Substitutions in an antibody Fv against a Bacillus helix-turn-helix transcriptional regulator

The target sequence is: MEIDLSNLSLGEKLRLKRRLGNLSQVQLCLELGLSHTDVPVISQIENGHIEKLPKKFVEPINKYLDIKE

The starting Fv sequence is: VH: QVQLQESGPGLVKPSETLSLTCTVSGGSVDIGGLAWGWIRQPPGKGLEWIGSIILLDIAYYNPSLKSRVTISVDTSKNQFSLKMNSMTAADTAVYYCARQTIEILSPGFRISITNFDYWGQGTLVTVSS VL: QSALTQPPSVSGAPGQRVAISCTGSSAQIGKGNYAHWYQQLPRTAPKLLIYGNDKRPSGVPDRFSGSQSGTSASLVITGLQPEDEADYFCQSSDSSLNMLVFGTGTKVTVL

Folding the sequences together gives this model.
Amino acid sequence: MEIDLSNLSLGEKLRLKRRLGNLSQVQLCLELGLSHTDVPVISQIENGHIEKLPKKFVEPINKYLDIKE
Amino acid sequence: QVQLQESGPGLVKPSETLSLTCTVSGGSVDIGGLAWGWIRQPPGKGLEWIGSIILLDIAYYNPSLKSRVTISVDTSKNQFSLKMNSMTAADTAVYYCARQTIEILSPGFRISITNFDYWGQGTLVTVSS
Amino acid sequence: QSALTQPPSVSGAPGQRVAISCTGSSAQIGKGNYAHWYQQLPRTAPKLLIYGNDKRPSGVPDRFSGSQSGTSASLVITGLQPEDEADYFCQSSDSSLNMLVFGTGTKVTVL
Repeated sequence: MEIDLSNLSLGEKLRLKRRLGNLSQVQLCLELGLSHTDVPVISQIENGHIEKLPKKFVEPINKYLDIKE
Repeated sequence: QVQLQESGPGLVKPSETLSLTCTVSGGSVDIGGLAWGWIRQPPGKGLEWIGSIILLDIAYYNPSLKSRVTISVDTSKNQFSLKMNSMTAADTAVYYCARQTIEILSPGFRISITNFDYWGQGTLVTVSS
Repeated sequence: QSALTQPPSVSGAPGQRVAISCTGSSAQIGKGNYAHWYQQLPRTAPKLLIYGNDKRPSGVPDRFSGSQSGTSASLVITGLQPEDEADYFCQSSDSSLNMLVFGTGTKVTVL
């Protein structure tokens, strides 16, 4: 059964894909080519506490979520 | 090895609410990539999907049952539950809990809930006046 | 009412081959809607037998095989054994109704 989740926020999509892949936030940082010291920022992104994505995170996150733009 | 066990009343009066619980052992209900489902089988008849829940709180239901069904998860007890309102004689069946897998589909951020790889033993629920 | 269609029964002698069909609409089988199969021994829960049209879980004998073509799926049992006497259900999804659907079930009798 296919379910379309394209209407989720960026943070919700990031958390959902991470959780479905059974990754910790540390493991996600490593998969994105980021540092373990970036975990607090990843947590803020996932929880919707960031209005604008910091430049360092834009391309890695868009690539991970398969977002074209 | 994961095991699932249904528990709840075997007899429900018409118009009352059925409450069933599935206890998961040998694994966690709080694992990503898994879904948790309820299926029923009237005596001598086929299988009917009731609903499934993912990520602890996102539930999908058979459209014919949606108005009277709720599925929920209790991570502290490692359980998931079925609540079905307004029971009738037509709801008499064996009720199964089962585990499912989730696949992420590309592109467009879609997911797929698939087959039932582990089943509980089933519990008979009779609706009788 | 949106059940996949299966024959009510099939039979075979020990050692023979039996096949069970599972037929649906184009919204139910094919185009990314994969067929799965379950064995239900008398008075027991269903057990996953075949998934993703043709894959066997660990512990399922290779005499069980599945296939899909068009809007139909098939389960084949070769070398039929007395312990294969059971009910068999196919399962897929219905992409038009956004639900999971089971087949009507087939009783396999070993003569």

HC and LC mark the binder's heavy and light chains, each numbered sequentially rather than by an antibody scheme. Every structure and binding verdict here is a prediction from modeling, not a measurement.

The site spans the target's N-terminal strand and a nearby helix. HC F109, I111 and I113 of CDR-H3 form backbone hydrogen bonds with target L5, I3 and M1, respectively. HC L55, I102, I104 and F109 cover the helix around target L16, K17 and L20. Salt bridges join HC D30 to target R19 and HC R110 to target E2. The starting Fv is the current lead until a step improves on it.

Problem 1. Label HC L105→R as a predicted gain, loss or neutral for binding.

Solution. Neutral, so the current lead stays. In CDR-H3, L105 rests against target E2, whereas arginine hardly reaches it despite the complementary charge. The HC D30 salt bridge to target R19 also disappears.

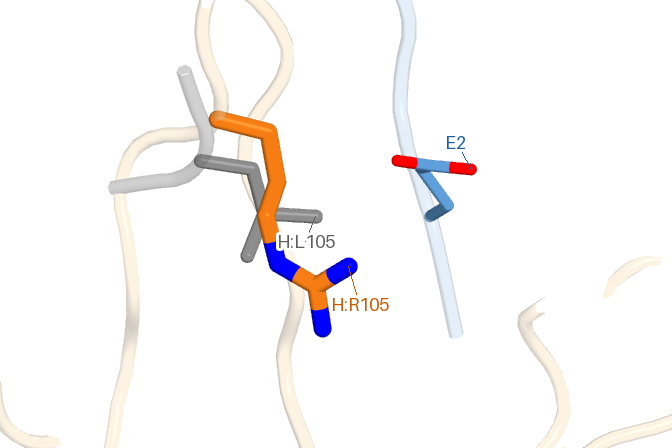
HC L105→R beside target E2, with the old side chain gray, the new one orange and target residues blue. Dashes in these pictures mark polar contacts in a single prediction; the text counts only contacts that most of the models share.

Problem 2. Is HC L105→K expected to make the binder less effective?

Solution. No, it is predicted to be about equally effective and is not kept. Lysine does form a salt bridge with target E2, but the HC D30 bridge is again lost. Since HC R110 already pairs with E2, another cation may add little.

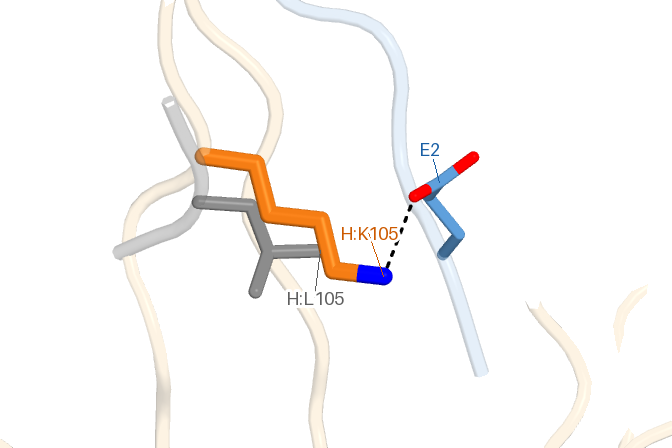
HC L105→K beside target E2.

Problem 3. Should I prioritize HC P107→E when choosing which binders to make?

Solution. No particular reason; predicted binding is essentially unchanged. This CDR-H3 proline grazes target D66. Glutamate packs against it but brings like charges together, effects that may cancel.

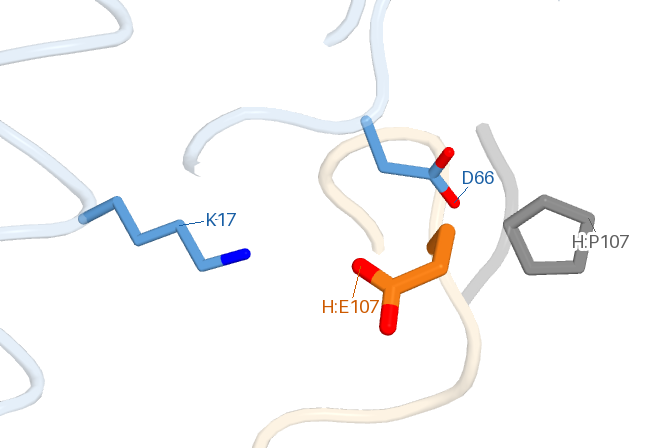
HC P107→E with target K17 and D66.

Problem 4. Does HC S112→L/LC N98→Q push predicted affinity up or down?

Solution. Up, and this becomes the current lead. Serine in CDR-H3 scarcely meets target M1 and E2, while the larger leucine packs against both. LC 98, in CDR-L3, remains at their fringe. HC R110 adds packing against target E2, and the HC D30 bridge drops out. Better coverage of the strand plausibly explains the gain, though neither substitution is tested alone.

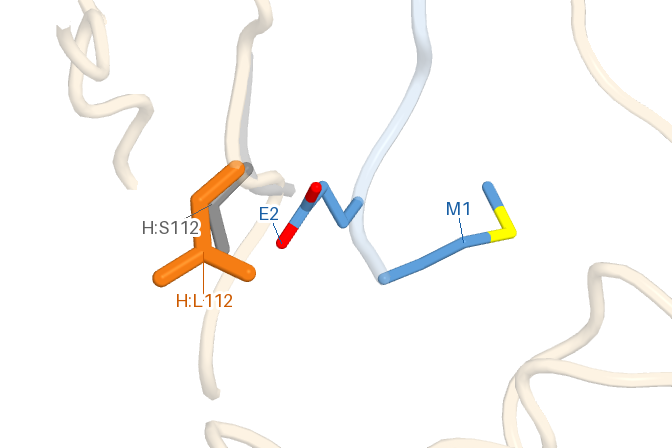
HC S112→L with target M1 and E2.

Problem 5. Explain what HC L55→Y/I58→P/F109→Y/I113→L does to modeled binding.

Solution. It impairs modeled binding and is discarded. In CDR-H2, tyrosine 55 keeps packing against target R19 but gives up L16 and L20, and proline 58 makes no lasting contact. HC Y109 trades target L16 and K17 for L65, hydrogen bonding to its backbone. HC L113 keeps its strand pairing and adds packing on target M1. Uncovering the helix's leucines probably costs more than the new contacts return, but no single substitution can be blamed.

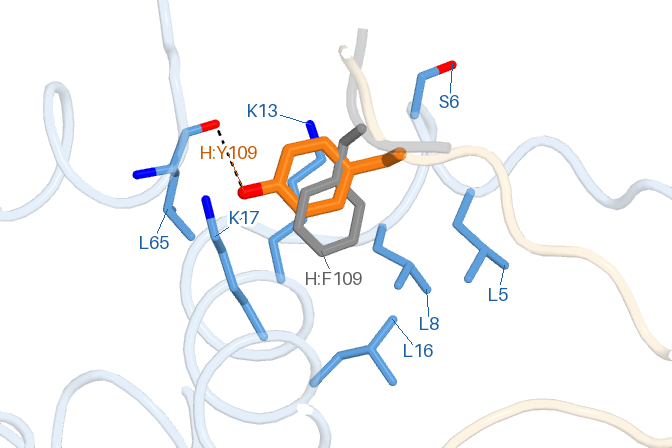
HC F109→Y with target L5, S6, L8, K13, L16, K17 and L65.

Problem 6. Is HC L56→F/I111→W predicted to reduce binding?

Solution. Yes, it lowers predicted binding, and the current lead stands. Phenylalanine in CDR-H2 gains packing on target R19. Tryptophan retains the backbone bond to target I3 but shifts its packing from I3 toward L16 and L20. HC L55 loses target L16 and HC I104 loses target K17, suggesting that the bulky rings displace their neighbors.

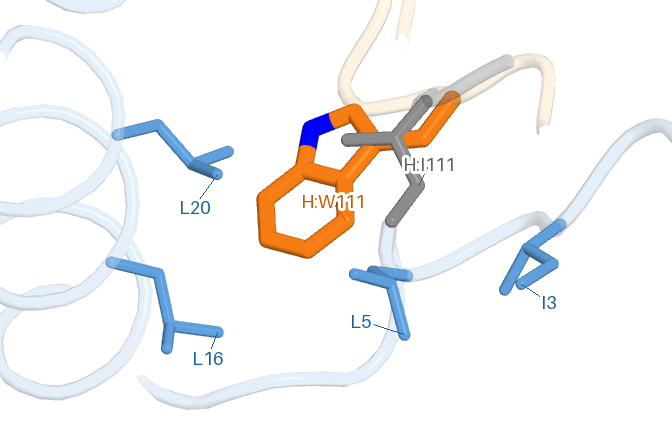
HC I111→W with target I3, L5, L16 and L20.

Problem 7. Label HC D30→S/LC S93→Q as a predicted gain, loss or neutral.

Solution. Neutral, so neither is kept. In the current lead, D30 of CDR-H1 only brushes target R19, so serine, which brushes target N22, sacrifices little. Glutamine in CDR-L3 still packs on target M1 and adds a hydrogen bond to the E2 backbone, without evident net benefit.

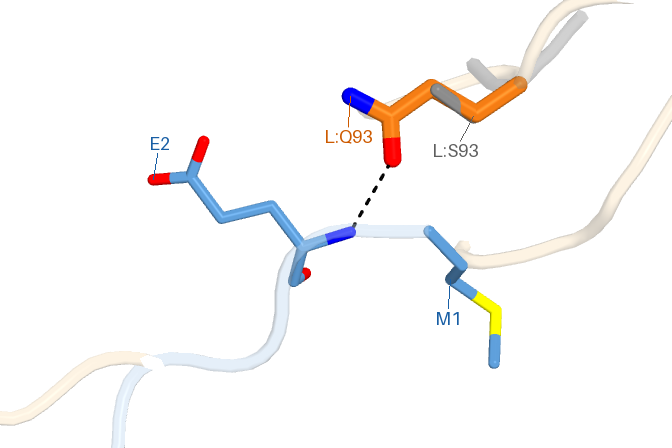
LC S93→Q with target M1 and E2.

Problem 8. Does HC L56→W/I58→D/P107→Y/LC M99→I render the binder less effective in the model?

Solution. Yes, less effective as modeled, so it is dropped. Tryptophan settles on target L16 and L20 while HC L55 loses L16. HC D58 and Y107 find no stable partner, and LC 99 stays marginal to target M1. Crowding in CDR-H2, or a charge replacing isoleucine near target L16, could be responsible.

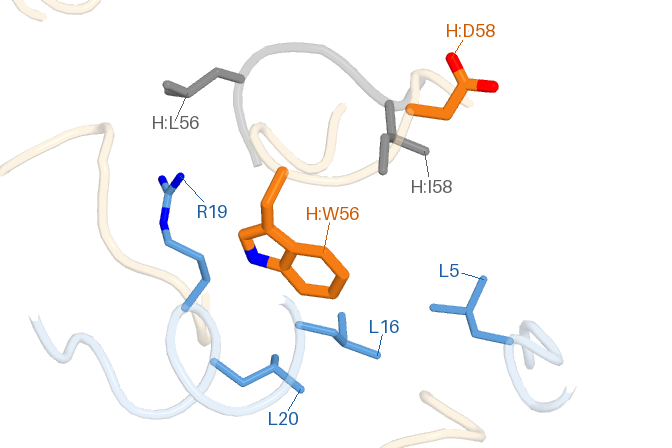
HC L56→W/I58→D with target L5, L16, R19 and L20, the old binder overlaid on the new pose.

Problem 9. Should I prioritize HC L55→V?

Solution. Yes; predicted binding rises sharply, giving a new current lead. Valine keeps packing on target R19 and L20 but surrenders L16 and a backbone hydrogen bond to R19. HC L56 now packs on target R15 and L16, and the HC D30 salt bridge returns, although HC S106 loses a hydrogen bond to target D66. The shorter side chain may let the loop seat better, consistent with the loss in the variant carrying tyrosine here.

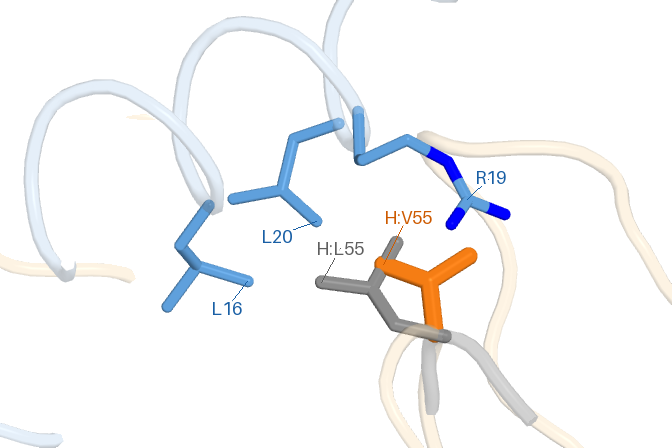
HC L55→V with target L16, R19 and L20.

Problem 10. I'd welcome your opinion on whether HC Y60→F moves computed affinity up or down.

Solution. Neither direction, it seems, and the current lead is unchanged. Both rings pack from CDR-H2 against target M1 and I3, so the hydroxyl appears dispensable.

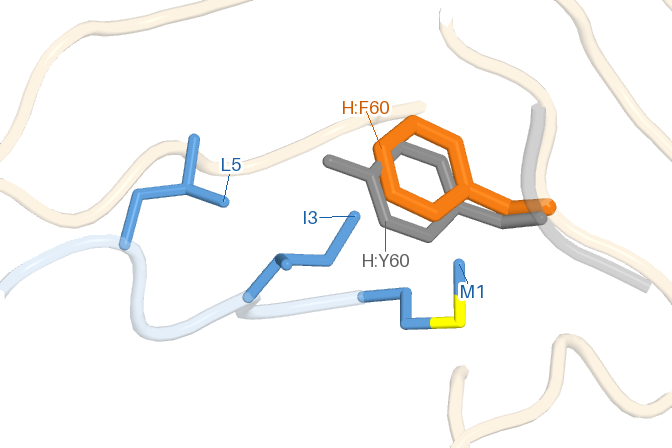
HC Y60→F with target M1, I3 and L5.

Problem 11. Explain the predicted effect of HC I58→M on binding.

Solution. It leaves predicted binding about level and is set aside. Isoleucine packs on target L16, and the longer, flexible methionine also reaches L5. That extra reach is not enough by itself.

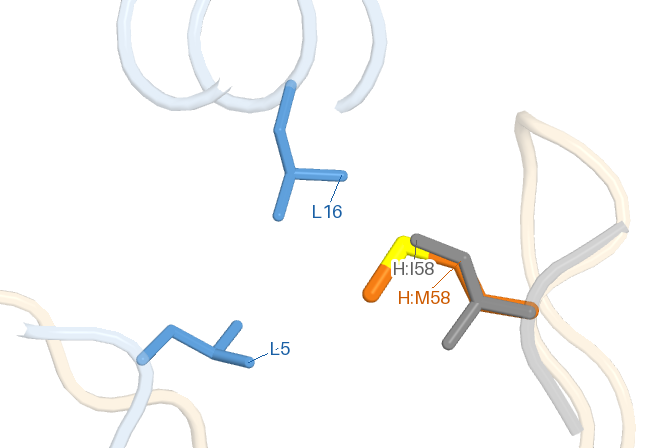
HC I58→M with target L5 and L16.

Problem 12. Does HC I31→N/I58→M/Y60→F/LC I29→L reduce predicted binding?

Solution. No, predicted binding increases, and all four enter the current lead. In CDR-H1, asparagine turns a glancing contact with target N22 into a hydrogen bond, as suits two amides. HC M58 and F60 pack as they do individually, HC V55 loses target L20, and LC 29 in CDR-L1 has no persistent contact either way. Because M58 and F60 are each neutral alone, N31 is a plausible contributor, but a combined effect remains possible.

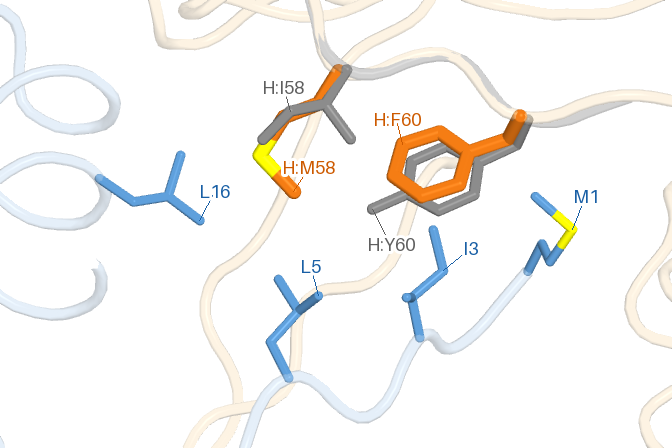
HC Y60→F/I58→M with target M1, I3, L5 and L16.

Problem 13. Is HC D30→Y/M58→L/F109→L/I111→L a predicted gain, loss or neutral?

Solution. A loss, so it is rejected. HC Y30 swaps the salt bridge with target R19 for packing and a backbone hydrogen bond. HC L58 withdraws from target L5 and L16. HC L109 loses the backbone bonds to target L5 and S6, along with packing on L16. HC L111 extends to target L16 and L20, which apparently cannot make up for these lost anchors.

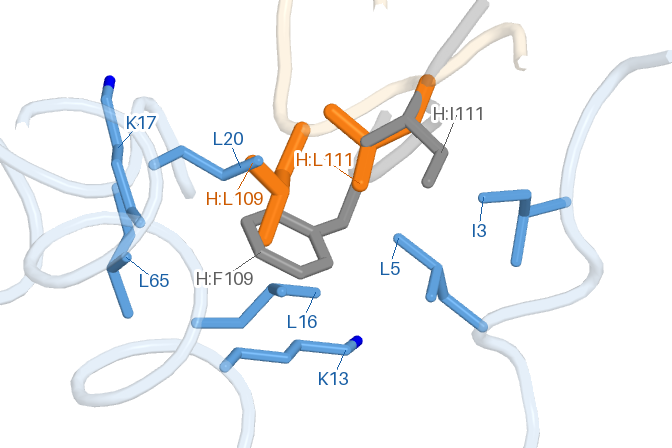
HC F109→L/I111→L with target I3, L5, K13, L16, K17, L20 and L65.

Problem 14. Is HC F60→I/I102→E/I104→V/P107→R expected to make the binder less effective?

Solution. Yes, far less effective by prediction, and it is not kept. HC I60 still meets target M1 and I3, but LC L100 loses M1. In CDR-H3, glutamate largely abandons target L20, the shorter valine loses K17, and arginine finds no steady partner. Placing a charge beside L20 is a likely cost, though the four effects cannot be separated.

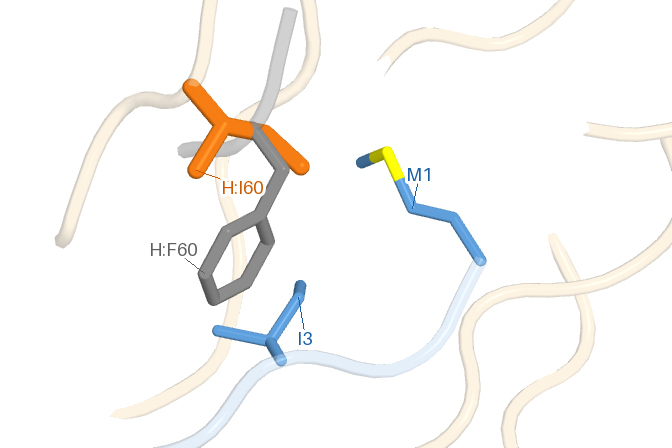
HC F60→I with target M1 and I3.

Problem 15. Should I prioritize HC L112→K/LC K31→A?

Solution. No particular reason; expected binding holds, as does the current lead. Lysine gives up most of leucine's packing on target M1 and E2, and LC 31 in CDR-L1 stays clear of the target. LC S93 gains a hydrogen bond to the target M1 backbone, which may compensate. The result cautions against crediting step 4 to leucine alone.

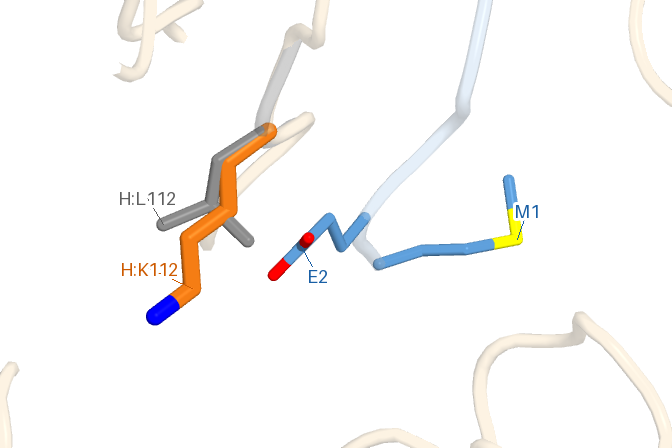
HC L112→K with target M1 and E2.

The best design comes from step 12 and is predicted to bind far better than the start. It carries HC I31→N/L55→V/I58→M/Y60→F/S112→L and LC I29→L/N98→Q.

Its sequence is: VH: QVQLQESGPGLVKPSETLSLTCTVSGGSVDNGGLAWGWIRQPPGKGLEWIGSIIVLDMAFYNPSLKSRVTISVDTSKNQFSLKMNSMTAADTAVYYCARQTIEILSPGFRILITNFDYWGQGTLVTVSS VL: QSALTQPPSVSGAPGQRVAISCTGSSAQLGKGNYAHWYQQLPRTAPKLLIYGNDKRPSGVPDRFSGSQSGTSASLVITGLQPEDEADYFCQSSDSSLQMLVFGTGTKVTVL

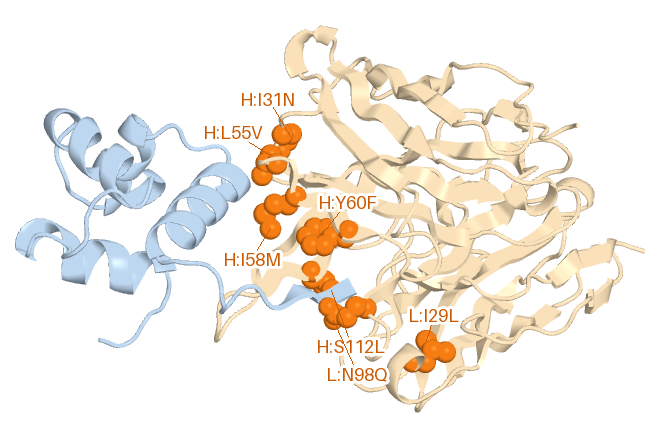
The final complex, with the target pale blue, the binder pale orange and side chains that differ from the start as orange spheres.

The predictions favor a binder that pairs its backbone with the target's N-terminal strand and covers target M1, I3, L5, L16 and L20 with well-fitted nonpolar side chains. In CDR-H3, that means keeping HC F109 and isoleucines at HC 102, 104, 111 and 113. In CDR-H2, it means a small valine at HC 55, the clearest individual gain, with leucine at 56, isoleucine or methionine at 58, and tyrosine or phenylalanine at 60. At the edges, the best model pairs HC D30, N31 and R110 with target R19, N22 and E2, respectively.

Extra positive charge near target E2 brings no predicted benefit. Judging from combined substitutions, the predictions disfavor large rings at HC 55, 56 or 111, acids at HC 58 or 102, and replacing HC F109.